# Substitutions in a minibinder against very short patch repair endonuclease

The target was very short patch repair endonuclease, a bacterial enzyme that nicks DNA at T:G mismatches.

Target sequence: MDNRTPVQRSHTMSRIKSRDTSPEIEVRHLLFLEGYRYRKNVSNLPGSPDIAFLGRRKAVFVNGCFWHMHKGCANSKIPATRQIYWKAKLTNNVARDRRNYAELKALGWEIAIVWECELANLVMLKRRLIKFLGAPSNQKARLVQKSLRQSRKD

Starting minibinder, 92 residues: DEEVEEVLDRMLEYVKRKSKKDIDIDLFIARFRYRGRKVRDYVFDFSLEDGDDDDDYYSIFFYIPKELAESQGIDEEKIARLLKRLFREYFR

Co-folded model of the target and the binder:
């Protein structure tokens, strides 16, 4: 539970973290390079989509294959030990996913699921996401990328 | 010719001009797969709040080639320390 007041939390929200790339970050970076502007970690929508396009009401979830039981995926095998526990836990996750997706769709949203295993083929993933999202229109994202390339030449 | 600290300074100046509220910074080694190969940059994901919705953040990405930083004797830990120092200067 967060013990800080809203004012104290505001003063400490500016942190610097260091970590290896995660599936969510790889997808966000892919979309940023293609010129999309999006919101991330939108908590006021069912399921808190990893990526949301508010104006076009499209949401993208980046799901771990194991935790969300990706069908037909080698990465989603249930561990041999404690199978009753794992089956119940993972089945509950999938049931929660279904409820969240249905609720989002009832609010007029379209949903795309990106599985972590799909990151092995970014060309195919990019094509699928562009087809789902439609054309990018936000030139601010492309301007930021261009600025970085200028800085590298300095 | 490129100084890593100067690049970081320009990044933070740009971000300050865009910032309305809190800024969250992720520094990570990029493992993006472009054209079937891994990209090796220090990548900064700046999370900027929208002034109208406190629950929503934007990503702005900046890059420093890892080879450039290493040629100047600067590793990930020193980049993080430089960012923390400069961040305090810009966002006190």
């Amino acid at each position: 539970m967060d013990n800080r007041t809203p004012v104290q939390r505001s003063h400490t929200m500016s942190r610097i973290k260091s970590r290896d790339t995660s599936p969510e970050i790889e997808v966000r970076h892919l979309l940023f390079l293609e010129g999309y502007r999006y919101r991330k970690n939108v908590s006021n929508l069912p399921g808190s989509p990893d990526i949301a396009f508010l104006g076009r009401r499209k949401a993208v979830f980046v799901n771990g294959c194991f935790w969300h039981m990706h069908k037909g995926c080698a990465n989603s095998k249930i561990p041999a030990t404690r199978q009753i526990y794992w089956k119940a836990k993972l089945t509950n996750n999938v049931a929660r996913d279904r409820r969240n997706y249905a609720e989002l769709k009832a609010l007029g949203w379209e949903i795309a699921i990106v599985w972590e295993c799909e990151l092995a083929n970014l060309v195919m993933l990019k094509r699928r996401l562009i087809k789902f999202l439609g054309a990018p229109s936000n030139q601010k994202a492309r301007l930021v990328q261009k600025s970085l390339r200028q800085s590298r030449k300095d | 010719d490129e100084e890593v600290e100067e690049v970081l300074d320009r990044m933070l100046e740009y971000v300050k001009r865009k910032s309305k509220k809190d800024i969250d910074i992720d520094l990570f080694i990029a493992r993006f797969r472009y054209r079937g190969r891994k990209v090796r940059d220090y990548v900064f994901d700046f999370s900027l709040e929208d002034g109208d919705d406190d629950d929503d953040y934007y990503s702005i990405f900046f890059y420093i080639p890892k080879e450039l930083a290493e040629s100047q004797g600067i590793d990930e830990e020193k980049i993080a320390r430089l960012l923390k120092r400069l961040f305090r200067e810009y966002f006190r």

The target site included a strand (Ile16 to Arg19), a helix face (Ile25 to Leu33), a loop (Arg37 to Lys40) and the C-terminal region. All structures and binding changes were computed by a model rather than measured. Each candidate was built on, and compared with, the best design so far, called the template. The first template was the starting design, which had no reliably predicted binding mode.

## Candidate 1: Y14K

Y14K reduced predicted binding. It replaced an aromatic ring in binder helix 1 with a flexible cation, but neither design could be placed reliably on the target, so no contact explained the loss.

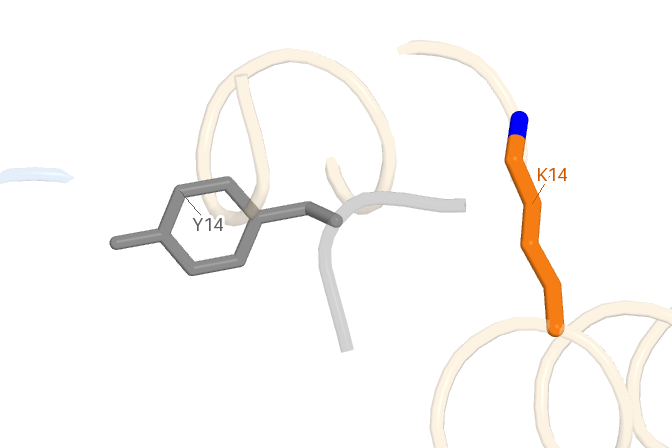
Y14K, with the old binder laid onto the new pose (old side chain gray, new orange); target residues, blue in close-ups, were too distant to draw. Each close-up shows one of several predicted models, with close polar atoms joined by dashes; the discussion ignores those that don't recur across predictions.

## Candidate 2: D45E/Y63E

D45E/Y63E improved predicted binding and became the template. A defined complex emerged, in which binder Glu45 (strand 2) formed salt bridges with target Arg28 and Lys40. Binder Glu63 (strand 3) paired with target Arg149, hydrogen-bonded to His29 and rested against Gln145. Both carboxylates plausibly suited this basic surface, although their contributions were not separated.

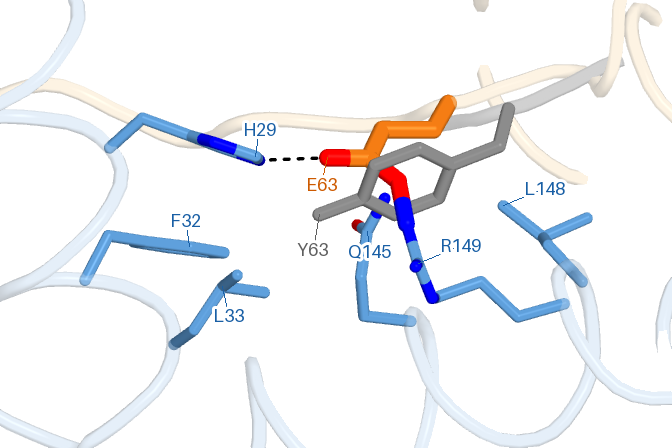
Y63E with target His29, Gln145 and Arg149.

## Candidate 3: P65Y/F91Q

P65Y/F91Q was expected to be a much weaker binder. Binder Pro65 (strand 3) had lain against target Arg152, while Phe91 (helix 3) had only grazed target His11. The complex became uncertain, perhaps because a bulky tyrosine replaced the compact, rigid proline.

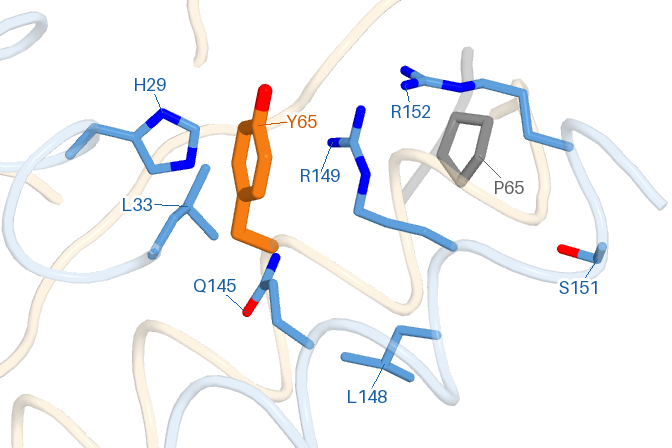
P65Y laid onto the earlier pose, with target Leu148, Arg149 and Arg152.

## Candidate 4: I25T

Predicted binding fell sharply with I25T, and no dependable pose remained. Binder Ile25 (strand 1) had made only marginal contact with target Thr12 and Met13, too little to explain the loss. The smaller, polar threonine may have disturbed the binder's own packing.

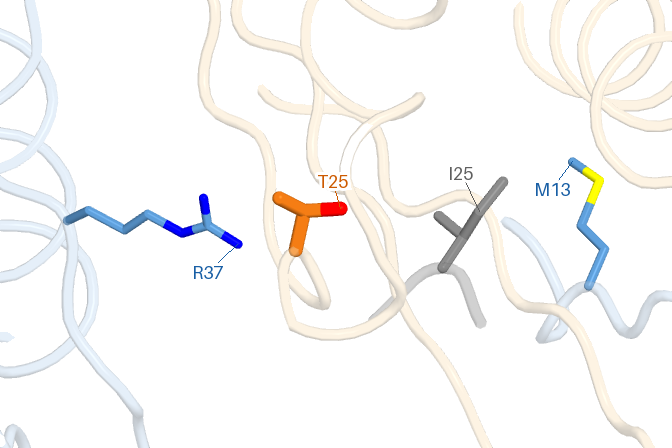
I25T laid onto the earlier pose, with target Met13 and Arg37.

## Candidate 5: E45D/D50K

E45D/D50K was expected to hurt severely, and the binder lost its defined placement. Binder Glu45 had bridged target Arg28 and Lys40, and the binder's loop residue Asp50 had paired with target Arg37. Shortening one acid and reversing the other's charge probably undermined these attractions.

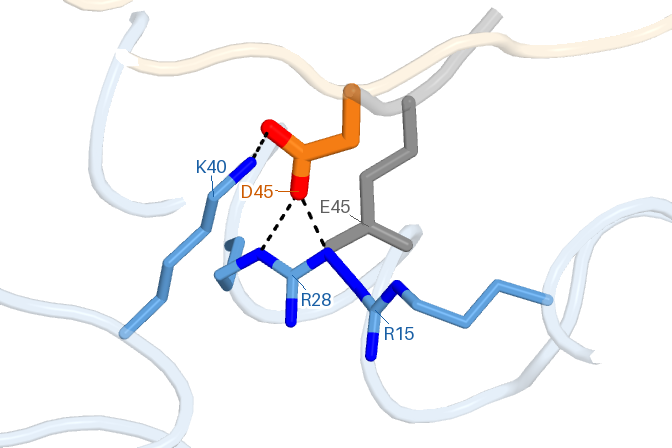
E45D with target Arg15, Arg28 and Lys40.

## Candidate 6: F91E

F91E was expected to be a stronger binder and was carried forward. This helix 3 position stayed peripheral, brushing target Thr12 instead of His11. The pose shifted, however, so that binder Tyr34 met target Leu33 and binder Tyr58 hydrogen-bonded to target Arg37. The benefit therefore appeared indirect.

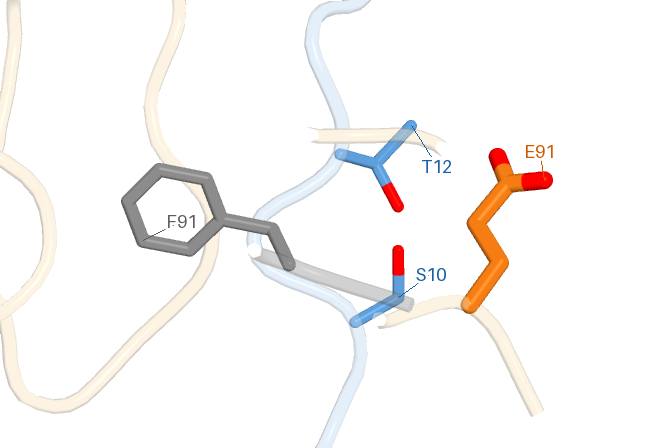
F91E with target Ser10 and Thr12, the old binder laid onto the new pose.

## Candidate 7: L27I

With L27I, predicted binding was reduced. This strand 1 residue kept its backbone hydrogen bond to target Lys17, added one to Arg15 and contacted Ile16. As the binder moved, its Tyr14 reached target Leu148, but its Ile25 and Tyr34 left target Met13 and Leu33. Those losses may have outweighed the gains.

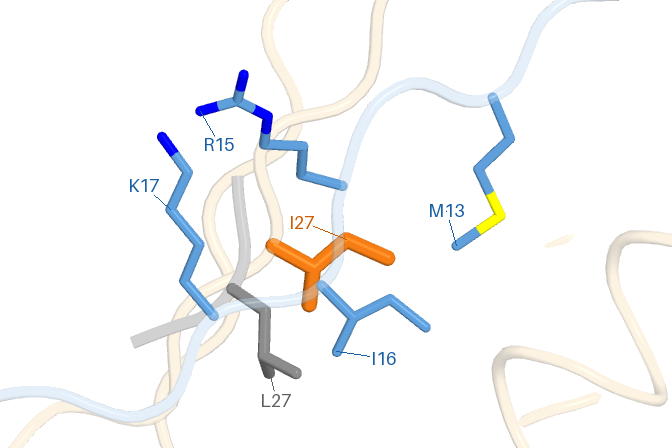
L27I with target Arg15, Ile16 and Lys17.

## Candidate 8: E3Q/R33I/Y57N

E3Q/R33I/Y57N greatly reduced predicted binding. Binder Arg33 (strand 1) had formed a salt bridge with target Glu26 and contacted Leu119; isoleucine did neither. Binder Tyr57 (strand 3) had leaned on target Arg39, which asparagine only skimmed, and binder Tyr34 lost target Leu33. Binder position 3 made no lasting contact in either form, making the other substitutions likelier causes.

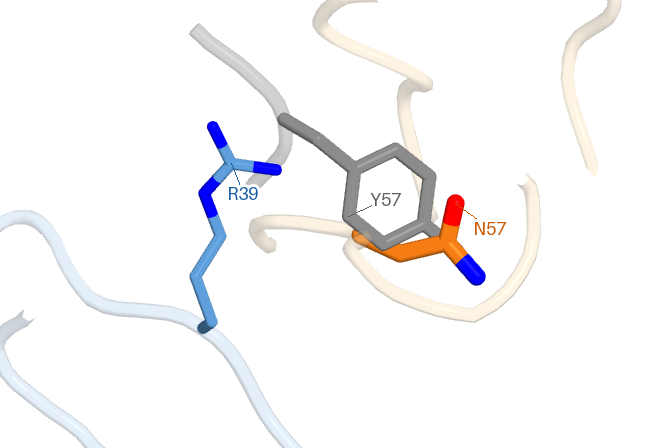
Y57N with target Arg39, the old binder laid onto the new pose.

## Candidate 9: R35W/E76H

R35W/E76H was expected to be a far weaker binder and gave no trustworthy complex. Binder Arg35, in a loop, had scarcely reached target His29 and Arg149, whereas Glu76 (helix 3) had hydrogen-bonded to target Ser18. These modest contacts did not account for so large a loss.

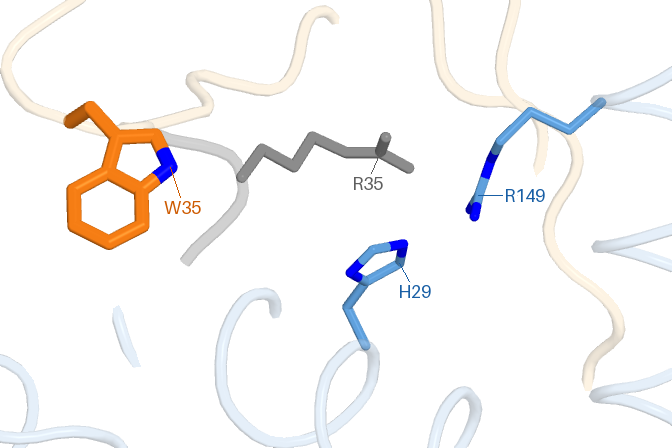
R35W laid onto the earlier pose, with target His29 and Arg149.

## Candidate 10: Y58Q

Y58Q was expected to hurt. Binder Tyr58 (strand 3) had packed against and hydrogen-bonded to target Arg37; glutamine instead engaged target Arg39 and the Lys40 backbone. The shifted pose added contacts elsewhere but broke others, including backbone pairing between binder Ile29 and target Arg19, apparently an unfavorable exchange.

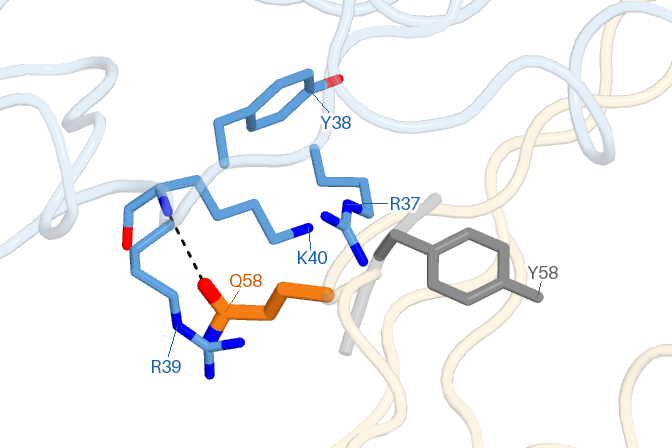
Y58Q with target Arg37, Arg39 and Lys40.

## Candidate 11: Y58F/P65A

Predicted binding was much reduced by Y58F/P65A, leaving the pose unresolved. Phenylalanine lacked the hydroxyl with which binder Tyr58 probably bonded to target Arg37, and alanine removed the proline ring that had met target Arg152. Either strand 3 change could have been responsible.

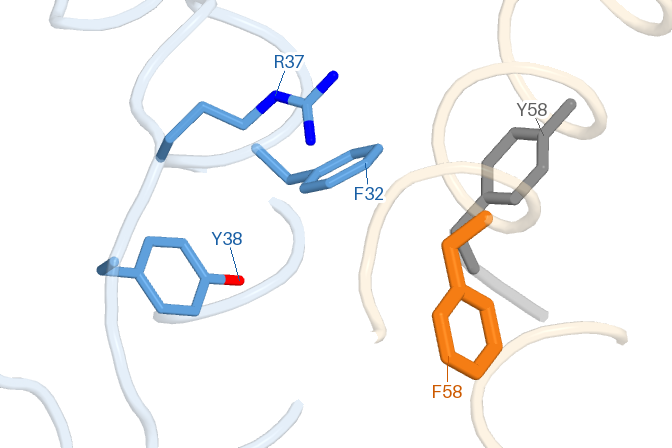
Y58F with target Phe32, Arg37 and Tyr38.

## Candidate 12: Y57E/E63Y

Y57E/E63Y was expected to be a weaker binder. Binder Glu57 exchanged packing on target Arg39 for a salt bridge, while binder Tyr63 kept a hydrogen bond to target His29 but gave up the ion pair with Arg149. The pose also moved, breaking the bond from binder Tyr58 to target Arg37. New charge pairing at Arg39 seemingly did not compensate.

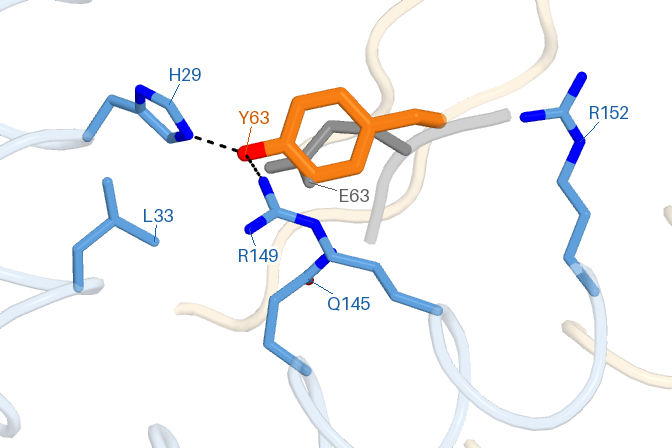
E63Y with target His29, Gln145 and Arg149.

## Candidate 13: E91D

E91D left predicted binding essentially unchanged, and the template kept Glu91. The shorter acid lost only a glancing contact with target Thr12, consistent with a position at the rim of the interface.

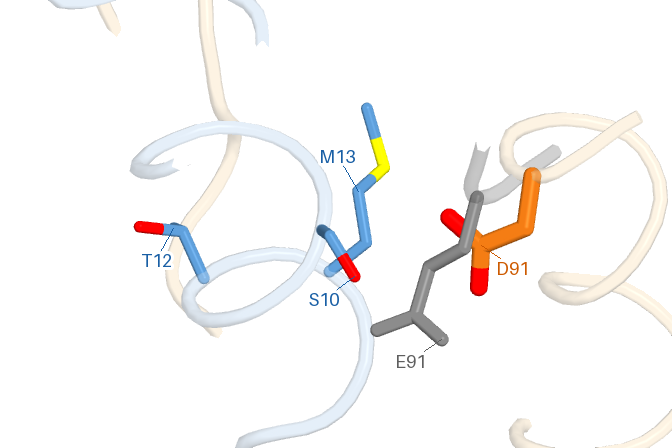
E91D with target Ser10, Thr12 and Met13.

## Candidate 14: D22I/F28G/E76I

D22I/F28G/E76I was expected to help and became the template. In binder strand 1, position 22 remained marginal, and Gly28 gave up most of phenylalanine's packing on target Arg19 and Ile25. Binder Ile76 lay against target Asp20, replacing the hydrogen bond to Ser18.

The binder resettled, losing some contacts, but its Asp24 and Asp26 gained salt bridges to target Lys40 and Arg28, and its Ile25 moved from target Met13 to Ile16. Removing the ring may have allowed this fit, although no substitution was tested alone.

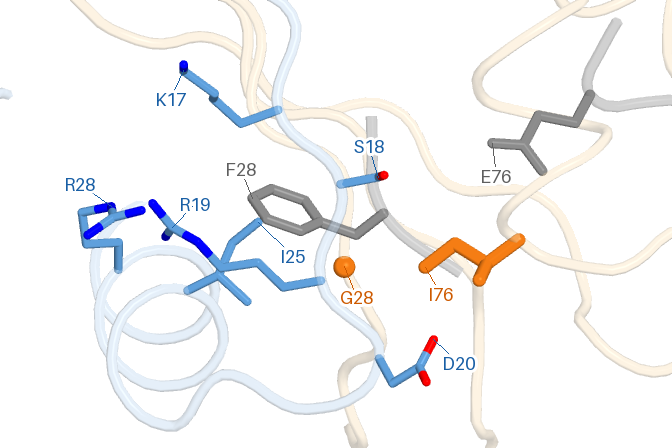
F28G and E76I with target Ser18, Arg19, Asp20 and Ile25.

## Candidate 15: F32W/R35E/A80G

Predicted binding was about the same with F32W/R35E/A80G, which was not retained. Binder Trp32 (strand 1) kept phenylalanine's contacts with target His29, Leu33 and Arg149 and added Ser147. Binder Glu35 removed a like-charge approach to target Lys153, and Gly80 (helix 3) lost a faint contact with target Ser18. Losses in the shifted pose, including a backbone bond from binder Leu27 to target Arg19, may have cancelled the gains.

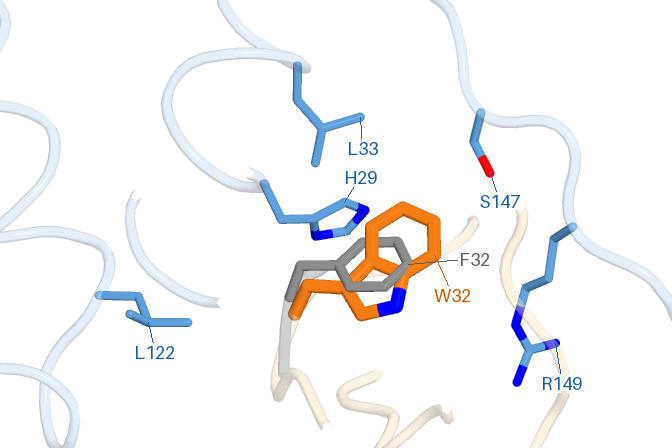
F32W with target His29, Leu33, Ser147 and Arg149.

## Candidate 16: L27I/Y57R

L27I/Y57R improved predicted binding and was adopted. Binder Ile27 preserved backbone bonds to target Lys17 and Arg19 and added packing on Ile16. Binder Arg57, like tyrosine, lay against target Arg39 despite their shared charge, and binder Asp54 gained a backbone hydrogen bond with that residue. Because L27I alone had hurt earlier, the gain may have reflected Arg57, the altered template or both.

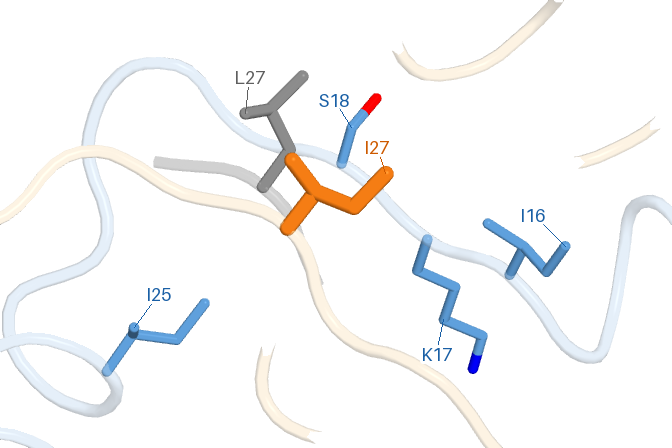
L27I with target Ile16, Lys17 and Ser18.

## Candidate 17: I29P/R31K/F61M

I29P/R31K/F61M lowered predicted binding. In binder strand 1, Pro29 kept contact with target Asp20 and added Thr21, but Lys31 lost arginine's salt bridge and backbone hydrogen bond to target Glu26. Binder Met61 (strand 3) no longer reached target Ile25 as the aromatic ring had, and binder Ile76 left target Arg19 and Asp20. Any of these losses could have contributed.

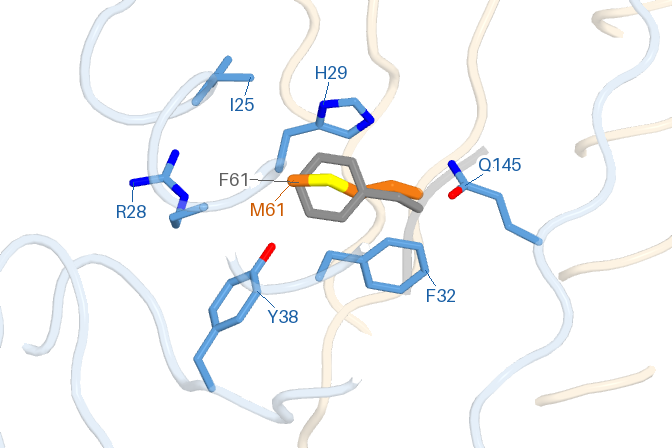
F61M with target Ile25, Arg28, His29 and Phe32.

## Final design and target preferences

Candidate 16 was best overall, carrying D22I/L27I/F28G/D45E/Y57R/Y63E/E76I/F91E. It had a confidently modelled interface and was expected to be a far stronger binder than the start.

Final sequence: DEEVEEVLDRMLEYVKRKSKKIIDIDIGIARFRYRGRKVRDYVFEFSLEDGDDDDDRYSIFFEIPKELAESQGIDIEKIARLLKRLFREYER

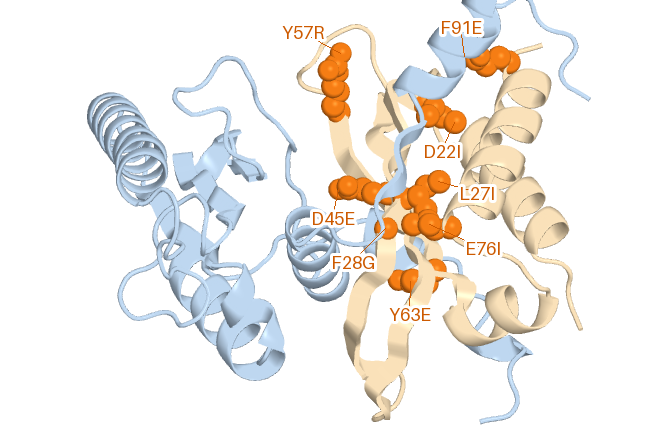
The final complex, with the target pale blue, the binder pale orange and side chains differing from the start as orange spheres.

The predictions favored acids facing the target's basic residues: binder Asp24, Asp26 and Glu45 around target Arg28 and Lys40, and binder Asp41 at target Arg149. Binder Glu63 hydrogen-bonded to target His29 and Gln145. Charge preferences were local, since binder Arg31 paired with target Glu26 and binder Arg57 was tolerated beside target Arg39.

The favored design also paired its backbone with the target strand through Ile25 and Ile27, whose hydrophobic side chains covered target Ile16. Aromatic residues at binder positions 32 and 61 lay on the target helix, while binder Tyr58 and Pro65 met target Arg37 and Arg152.

The predictions argued against Lys14, Thr25 and Gln58 in the binder. Less certainly, because these changes came in combinations, they disfavored shortening Glu45, reversing the charge of Asp50, or replacing Arg31, Arg33, Phe61, Glu63 or Pro65.